Scientist: A glutamate on one of the target's strands, with an arginine on either side in the modelled site, sits against this nanobody's CDR2. The target is a PadR-type transcription regulator domain from Steroidobacteraceae: MKRQHLSQTELMVMLAILRLGREAYGVPIADEIDKRTGRELAIGVVYSTLGRLEEDALVRSETGEATAARGGRAKTYFELTAKGLKQVRETQRSLQSLWNGIPQLRSDSA

The starting nanobody, numbered sequentially rather than by an antibody scheme, is: EVQLVESGGGLVQAGGSLRLSCVASGITLDNALLAWYRQPPGNERDWVATIGFLHTDYADSVKGRFTVSRDNAKNTLYLQMNSLEPEDTATYYCWDEYREIWGQGTLVTVSS

Predicted complex (target, then binder):
């Protein structure tokens, strides 16, 4: 089935990836969303969201060759594709268009 | 300010090779999402390749013939073009996906 729009969770995860840059893997992604919005997403939700985004070619992943022999688990890092970035921008423009000109939401409505 | 300046275009025989350069200023390439596009005469710009820090993607028409790379020390993006065909004739542009900035372009002409 053709994807039409990013969900709120997908958008938050993708924005966190953009903010984190080279450090974008599961735990920092969840932490960044919590830090910025107060939303505590379970790590399983973050990983399931990343999986769907990768399946749709909105993100790419690479598992680090980190020292599994040292007892650490290899980390899977994520970055947005050009397609993913386009979707984020289109979603932002759509939301801005809907938010624009709503008197009930203006902060200066004294 | 961010600027992208392409160079290395020219006239080349079919089957030949060229290496294009795109020198960036005002950004650090190690976190940039950069692309090569080309505009054949009388046509729209077509996507060629995109390079991020984890992954590189190519249009099917250039896979195996073109290689994109970067040199972070020189802040330069490269496009190595091998086995050139007359259909590769175009003005080649580099593009910064995040800032949405085009370079000025460099013309490649492939003669048969």
């Amino acid at each position: 089935m053709k994807r039409q729009h990013l969900s709120q969770t997908e958008l938050m995860v993708m924005l966190a990836i953009l903010r984190l840059g080279r450090e974008a893997y599961g735990v920092p992604i969840a932490d960044e969303i919590d830090k910025r919005t107060g939303r505590e997403l379970a790590i399983g939700v973050v990983y399931s969201t990343l999986g769907r985004l990768e399946e749709d070619a909105l993100v790419r992943s690479e598992t680090g060759e980190a020292t599994a022999a040292r007892g650490g688990r290899a980390k899977t890092y994520f970055e947005l594709t050009a397609k993913g970035l386009k979707q984020v921008r289109e979603t932002q423009r759509s939301l801005q268009s809907l938010w624009n000109g709503i008197p009930q939401l203006r902060s200066d409505s004294a | 300010e961010v600027q992208l300046v392409e160079s290395g275009g020219g006239l080349v025989q079919a089957g030949g090779s060229l290496r294009l350069s795109c020198v960036a200023s005002g950004i650090t390439l190690d976190n940039a999402l950069l692309a090569w596009y080309r505009q054949p005469p009388g046509n729209e710009r077509d996507w060629v390749a995109t390079i991020g820090f984890l992954h590189t993607d190519y249009a099917d028409s250039v896979k195996g013939r073109f290689t994109v790379s970067r040199d972070n020390a020189k802040n330069t993006l490269y496009l190595q073009m091998n086995s050139l065909e007359p259909e590769d004739t175009a003005t080649y542009y580099c593009w910064d996906e995040y800032r949405e900035i085009w370079g000025q372009g460099t013309l490649v002409t492939v003669s048969s």

Colleague: That is the target's Glu79, near its Arg22 and Arg60. Binder residues 53 to 55 make backbone hydrogen bonds with it, while CDR3 meets the target's helical Leu18, Leu85 and Arg89. Every structure and outcome here is computed, not measured.

Scientist: Would L54F make a stronger or weaker binder?

Colleague: Stronger, by prediction. Like the leucine, this CDR2 phenylalanine lies against the target's Glu62, Tyr77, Phe78 and Glu79 and keeps the backbone bond to Glu79. A broad ring probably covers that strand surface better, although binder Asp30 loses its backbone bond to Arg22. L54F enters the working design.

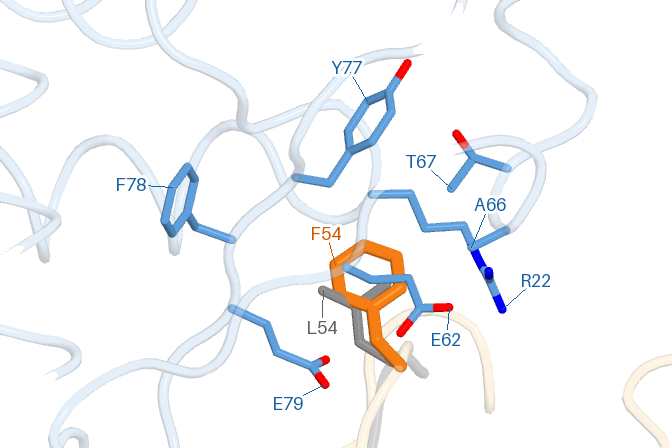
L54F beside target Glu62, Tyr77, Phe78 and Glu79, with the old side chain gray, the new one orange and target residues blue. The close-ups each come from a single predicted structure, whose polar contacts are dashed; some don't hold up in repeat predictions, and the text doesn't count them.

Scientist: True or false: compared with the working design, F53Y/F54K changes binding very little.

Colleague: False; predicted binding deteriorates. Binder Phe53 normally rests on the target's Gly21, Arg22 and Glu79. The variant docks elsewhere, with Tyr53 against target Asp31 and Lys35, and Lys54 forming salt bridges to Asp34 and Glu40. An acidic patch may attract the lysine, but the edits' effects can't be separated.

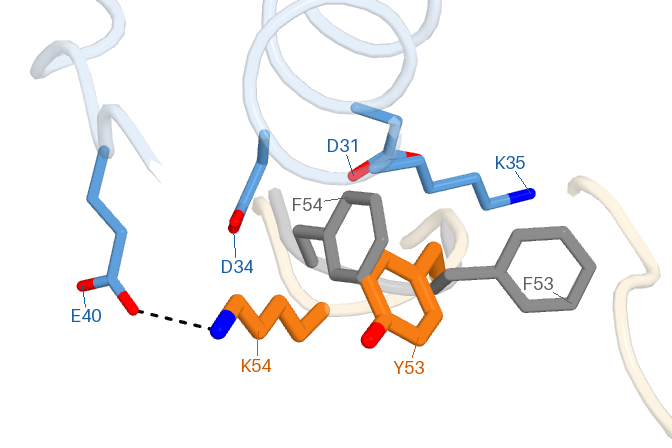
F53Y/F54K near target Asp31, Asp34, Lys35 and Glu40, with the old binder laid onto the new pose.

Scientist: Does L33M lose or gain affinity?

Colleague: Neither, in the prediction. Leu33 in CDR1 touches the target's Ala82, and the longer methionine also reaches Thr81. That extra contact brings no clear benefit, so leucine stays.

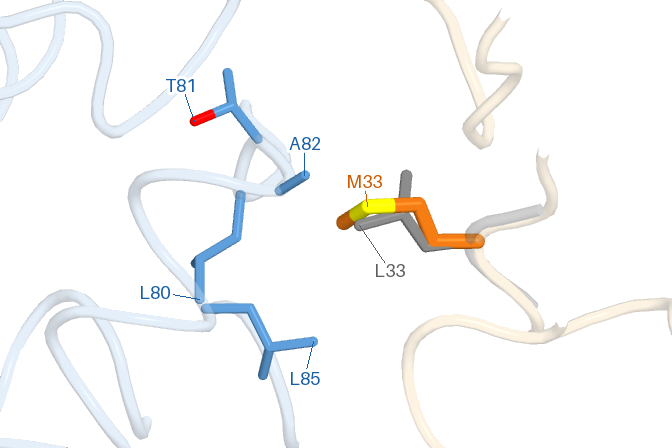
L33M beside target Thr81 and Ala82.

Scientist: Should I expect F53L to leave binding intact, or change it?

Colleague: Expect it to stay intact. Leucine gives up the ring's packing against Gly21 and Glu79 but retains the Arg22 contact and the backbone bond to Glu79. Binder Asp30 gains a salt bridge to Arg22, which may compensate. The working design keeps Phe53.

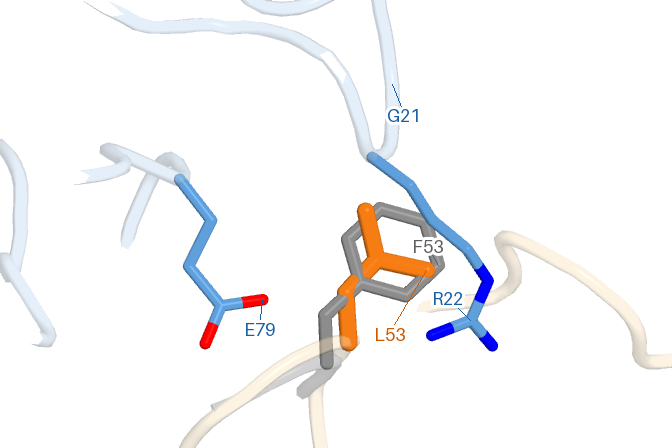
F53L beside target Gly21, Arg22 and Glu79.

Scientist: Does D30Y/D57Y impair binding?

Colleague: Yes, predicted binding is severely impaired, and no reliable pose emerges. Binder Asp30 only grazes the target's Arg22, but Asp57 in CDR2 forms a salt bridge with Arg60. Both edits replace a small acid near an arginine with a bulky neutral ring. Losing the bridge is a plausible cause, though not isolated here.

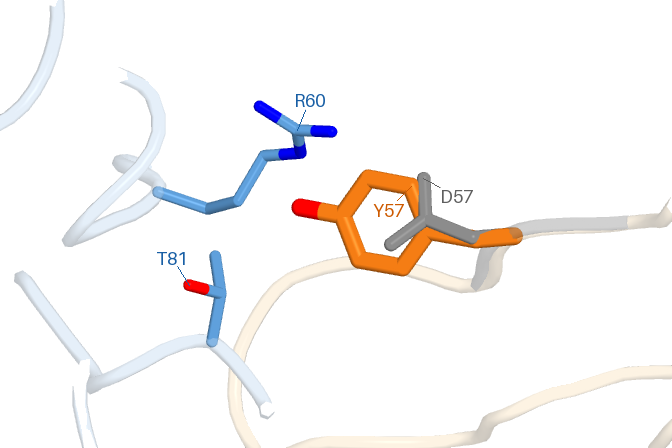
D57Y near target Arg60 and Thr81, with the variant laid onto the earlier pose.

Scientist: Would you call E97K/Y98F stronger or weaker?

Colleague: Much weaker, as modelled, with no trustworthy docking. In the working design, both CDR3 residues make backbone bonds with the target's Arg89, and Tyr98 lies on Leu18 and Leu85. Phenylalanine removes only a hydroxyl, whereas lysine reverses a charge near Arg89. I suspect repulsion, but the pair can't prove it.

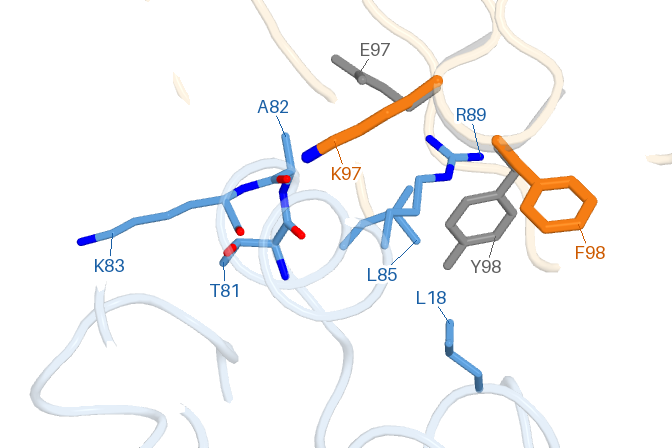
E97K/Y98F near target Leu18, Lys83, Leu85 and Arg89, with the variant laid onto the earlier pose.

Scientist: True or false: G52L makes little difference.

Colleague: False; computed binding falls sharply, and the binder has no dependable placement. Its Gly52 just brushes the target's Glu79, immediately before the CDR2 residues bonded to that glutamate. A branched, greasy side chain may fit poorly among the polar groups there.

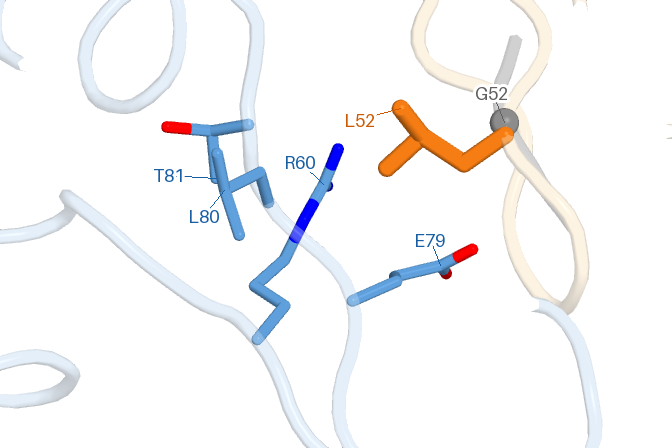
G52L near target Arg60, Glu79, Leu80 and Thr81.

Scientist: Is affinity lost or gained with F53Y/E97K?

Colleague: A great deal is predicted to be lost, and the pose becomes uncertain. The variant adds a hydroxyl to the ring beside target Gly21 and Arg22, and again puts lysine near Arg89. Each edit has appeared in another weakened pair, so either could be responsible.

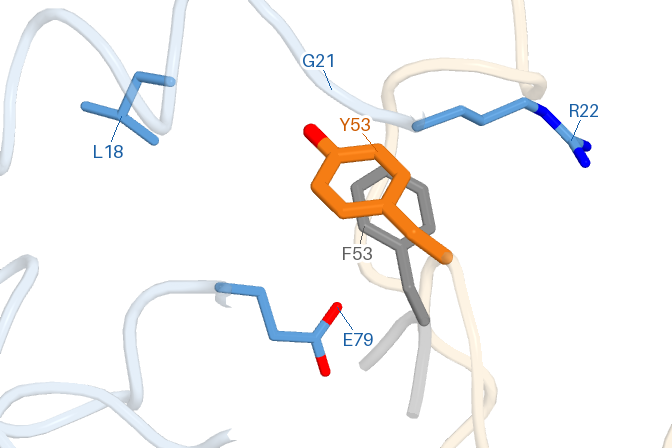
F53Y near target Gly21, Arg22 and Glu79.

Scientist: Should I expect L29F/F53L/F54L to change binding?

Colleague: Expect a change much for the worse, with no convincing complex. Binder Leu29 has no consistent target contact, and leucine is tolerated at 53 or 54 while the other is phenylalanine. Removing both rings may leave too little packing around Glu79, or Phe29 may distort CDR1.

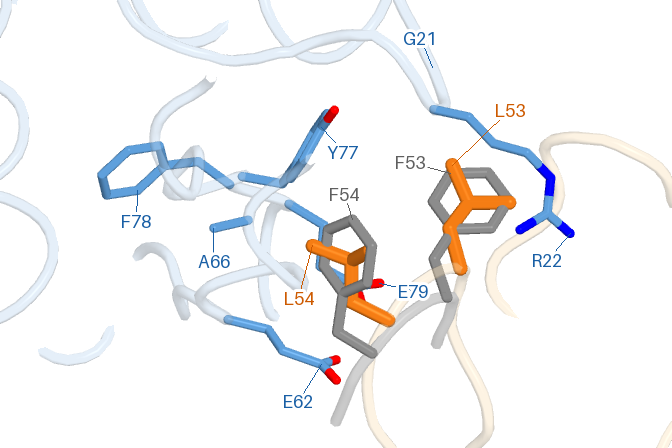
F53L/F54L near target Arg22, Glu62, Tyr77 and Glu79.

Scientist: Is binding impaired by E100Y?

Colleague: Yes, according to the prediction. Glu100 in CDR3 lies against the target's Arg89 and pairs with its charge. Tyrosine keeps the contact but offers only a hydrogen bond, and binder Phe54 picks up target Ser61. Apparently neither makes up for the salt bridge, so Glu100 stays.

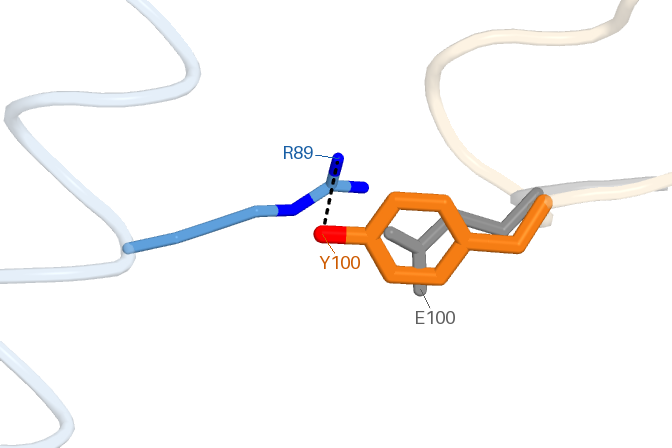
E100Y beside target Arg89.

Scientist: Would F53W/H55Y/Y98I bind more strongly or more weakly?

Colleague: More weakly, as computed. Trp53 loses contact with the target's Gly21. Tyr55 still lies against Arg60 and Glu79, but trades histidine's backbone bond with Glu79 for a Thr81 contact and a bond to Ala82's backbone. Ile98 keeps its backbone bond to Arg89 yet leaves Leu18 and Leu85. The bridge from binder Asp57 to Arg60 also disappears, so there are several possible causes.

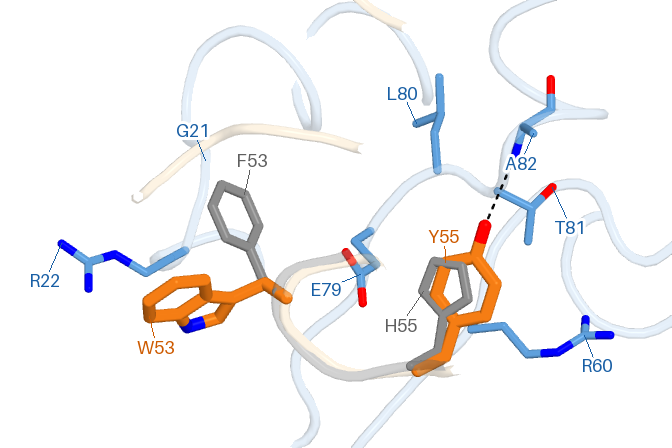
F53W/H55Y near target Arg22, Arg60, Glu79, Thr81 and Ala82.

Scientist: True or false: D57E barely changes binding.

Colleague: True, by prediction. The longer acid preserves the salt bridge to the target's Arg60, and binder Glu97 gains a contact with Ala82. Arginine's flexible side chain presumably accommodates either length. Asp57 remains.

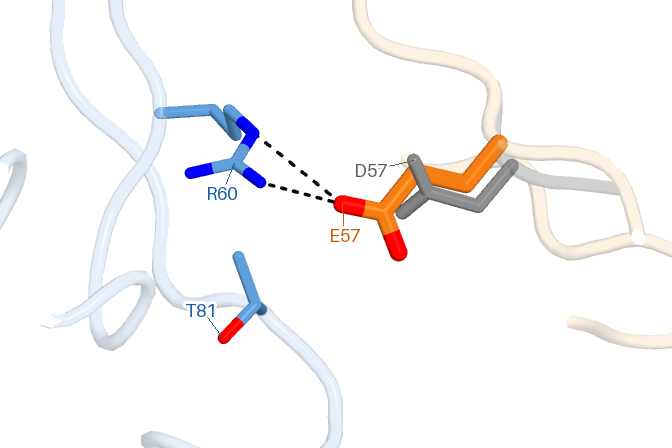
D57E beside target Arg60 and Thr81.

Scientist: Does H55R gain affinity or lose it?

Colleague: It loses a lot of predicted affinity, and no firm pose is found. Binder His55 fits against the target's Arg60 and Glu79. Arginine might seem a good partner for the glutamate, but its length and positive charge probably conflict with Arg60.

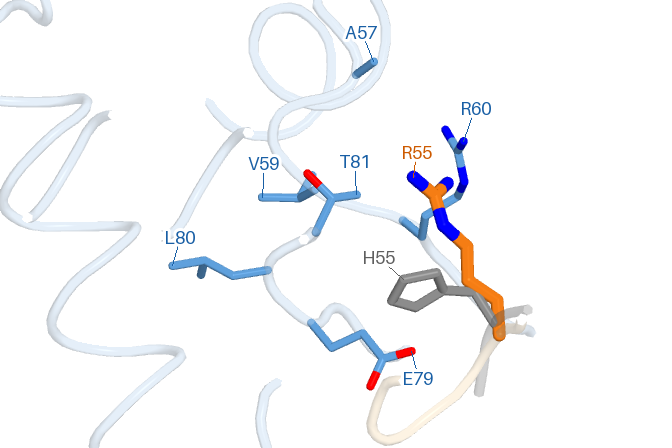
H55R near target Arg60 and Glu79, with the variant laid onto the earlier pose.

Scientist: Can I expect D57S to leave binding intact?

Colleague: No, expect it to worsen greatly; the docking is no longer reliable. Serine is small and polar but can't form a salt bridge with the target's Arg60. Since glutamate is tolerated and serine is unlikely to crowd anything, negative charge appears to be what position 57 needs.

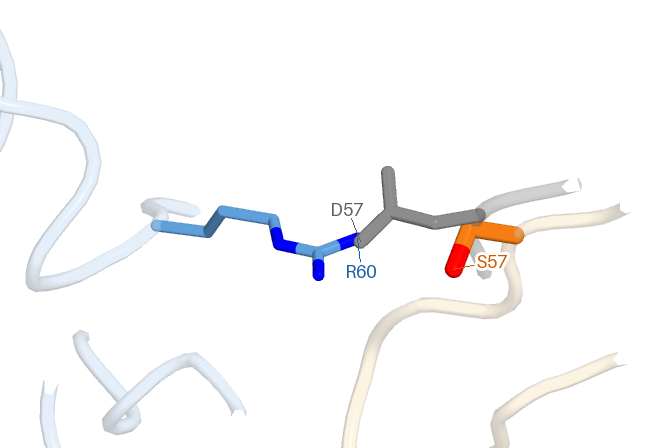
D57S near target Arg60.

Scientist: Does G52N/E97Y impair binding?

Colleague: No, it improves predicted binding. Where glycine scarcely reached the target, Asn52 packs against Glu79 and hydrogen-bonds to Leu80's backbone. Asparagine is close to leucine in size, so polarity may explain their different fit. Tyr97 retains the backbone bond to Arg89 and adds packing on Ala82, showing that 97 needn't be acidic. Binder Phe54 also reaches Arg22. Neither edit can be credited separately, and both join the working design.

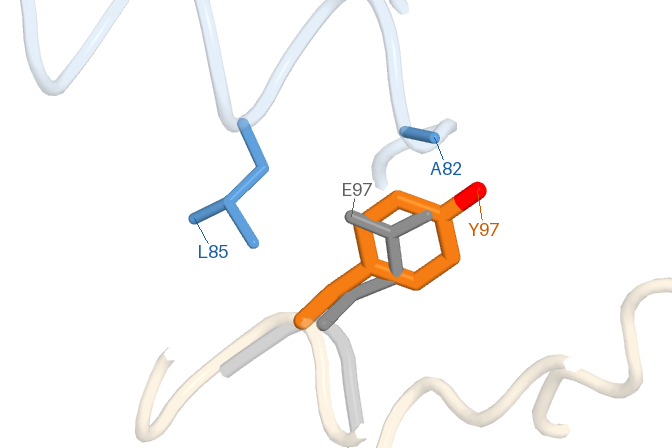
E97Y beside target Ala82 and Leu85.

Scientist: Would L33M/Y98F/R99N be stronger or weaker than that?

Colleague: Stronger, in the prediction. Met33 again adds the target's Thr81 to its Ala82 contact. Phe98 keeps tyrosine's contacts with Leu18, Leu85 and Arg89, and shedding the hydroxyl may suit those leucines. Asn99, like the arginine before it, hardly meets Arg89, but removes a positive charge nearby. Binder Asp30 regains its backbone bond to Arg22, while Phe53 stops packing on Glu79 and framework Arg70 comes close to Arg22's like charge. L33M made little difference alone earlier, but the gain can't be assigned to one edit. All are kept.

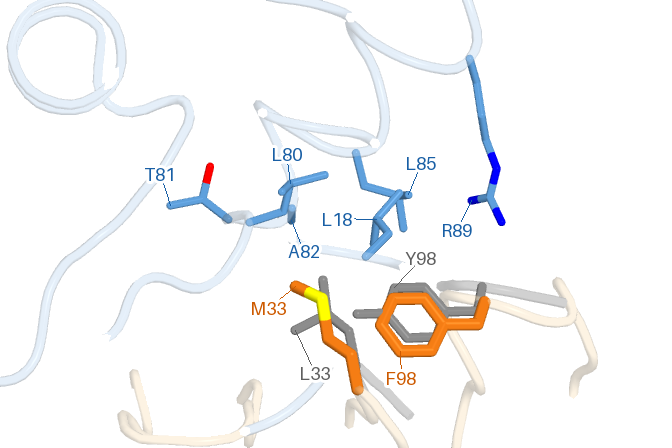
L33M/Y98F beside target Leu18, Thr81, Ala82, Leu85 and Arg89.

Scientist: Which design is best overall?

Colleague: That one, carrying L33M/G52N/L54F/E97Y/Y98F/R99N. It has a confidently modelled interface and is predicted to bind far better than the start. Its sequence is: EVQLVESGGGLVQAGGSLRLSCVASGITLDNAMLAWYRQPPGNERDWVATINFFHTDYADSVKGRFTVSRDNAKNTLYLQMNSLEPEDTATYYCWDYFNEIWGQGTLVTVSS

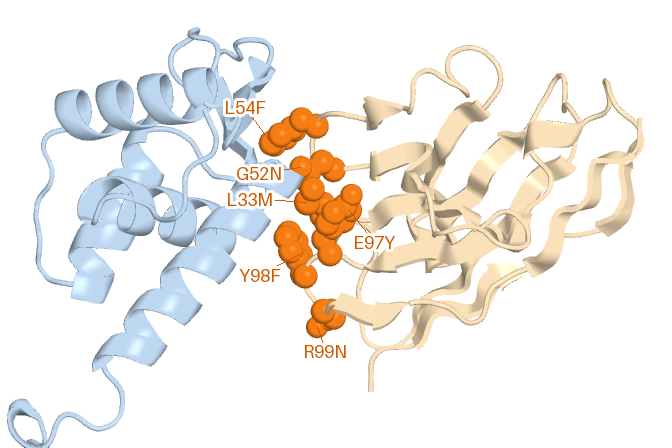
The final complex, with the target pale blue, the binder pale orange and side chains that differ from the start as orange spheres.

Scientist: So what does this target want from a binder?

Colleague: The predictions favor a CDR2 hydrogen-bonded to the target's Glu79, with polar asparagine at 52, phenylalanine or leucine at 53, phenylalanine at 54 and histidine at 55. They favor acids facing the target's arginines: aspartate or glutamate at 57 for Arg60, and glutamate at 100 for Arg89. Binder Asp30 also pairs with Arg22, though its contribution isn't isolated. On the helical side, the best design has Met33 and Tyr97 against Ala82, and an aromatic ring at 98 over Leu18 and Leu85.

They disfavor leucine at 52, arginine at 55 and neutral replacements at 57 or 100. Lysine at 54 or 97, tyrosine at 53 and removing both CDR2 phenylalanines also look risky, though that evidence comes only from combined edits.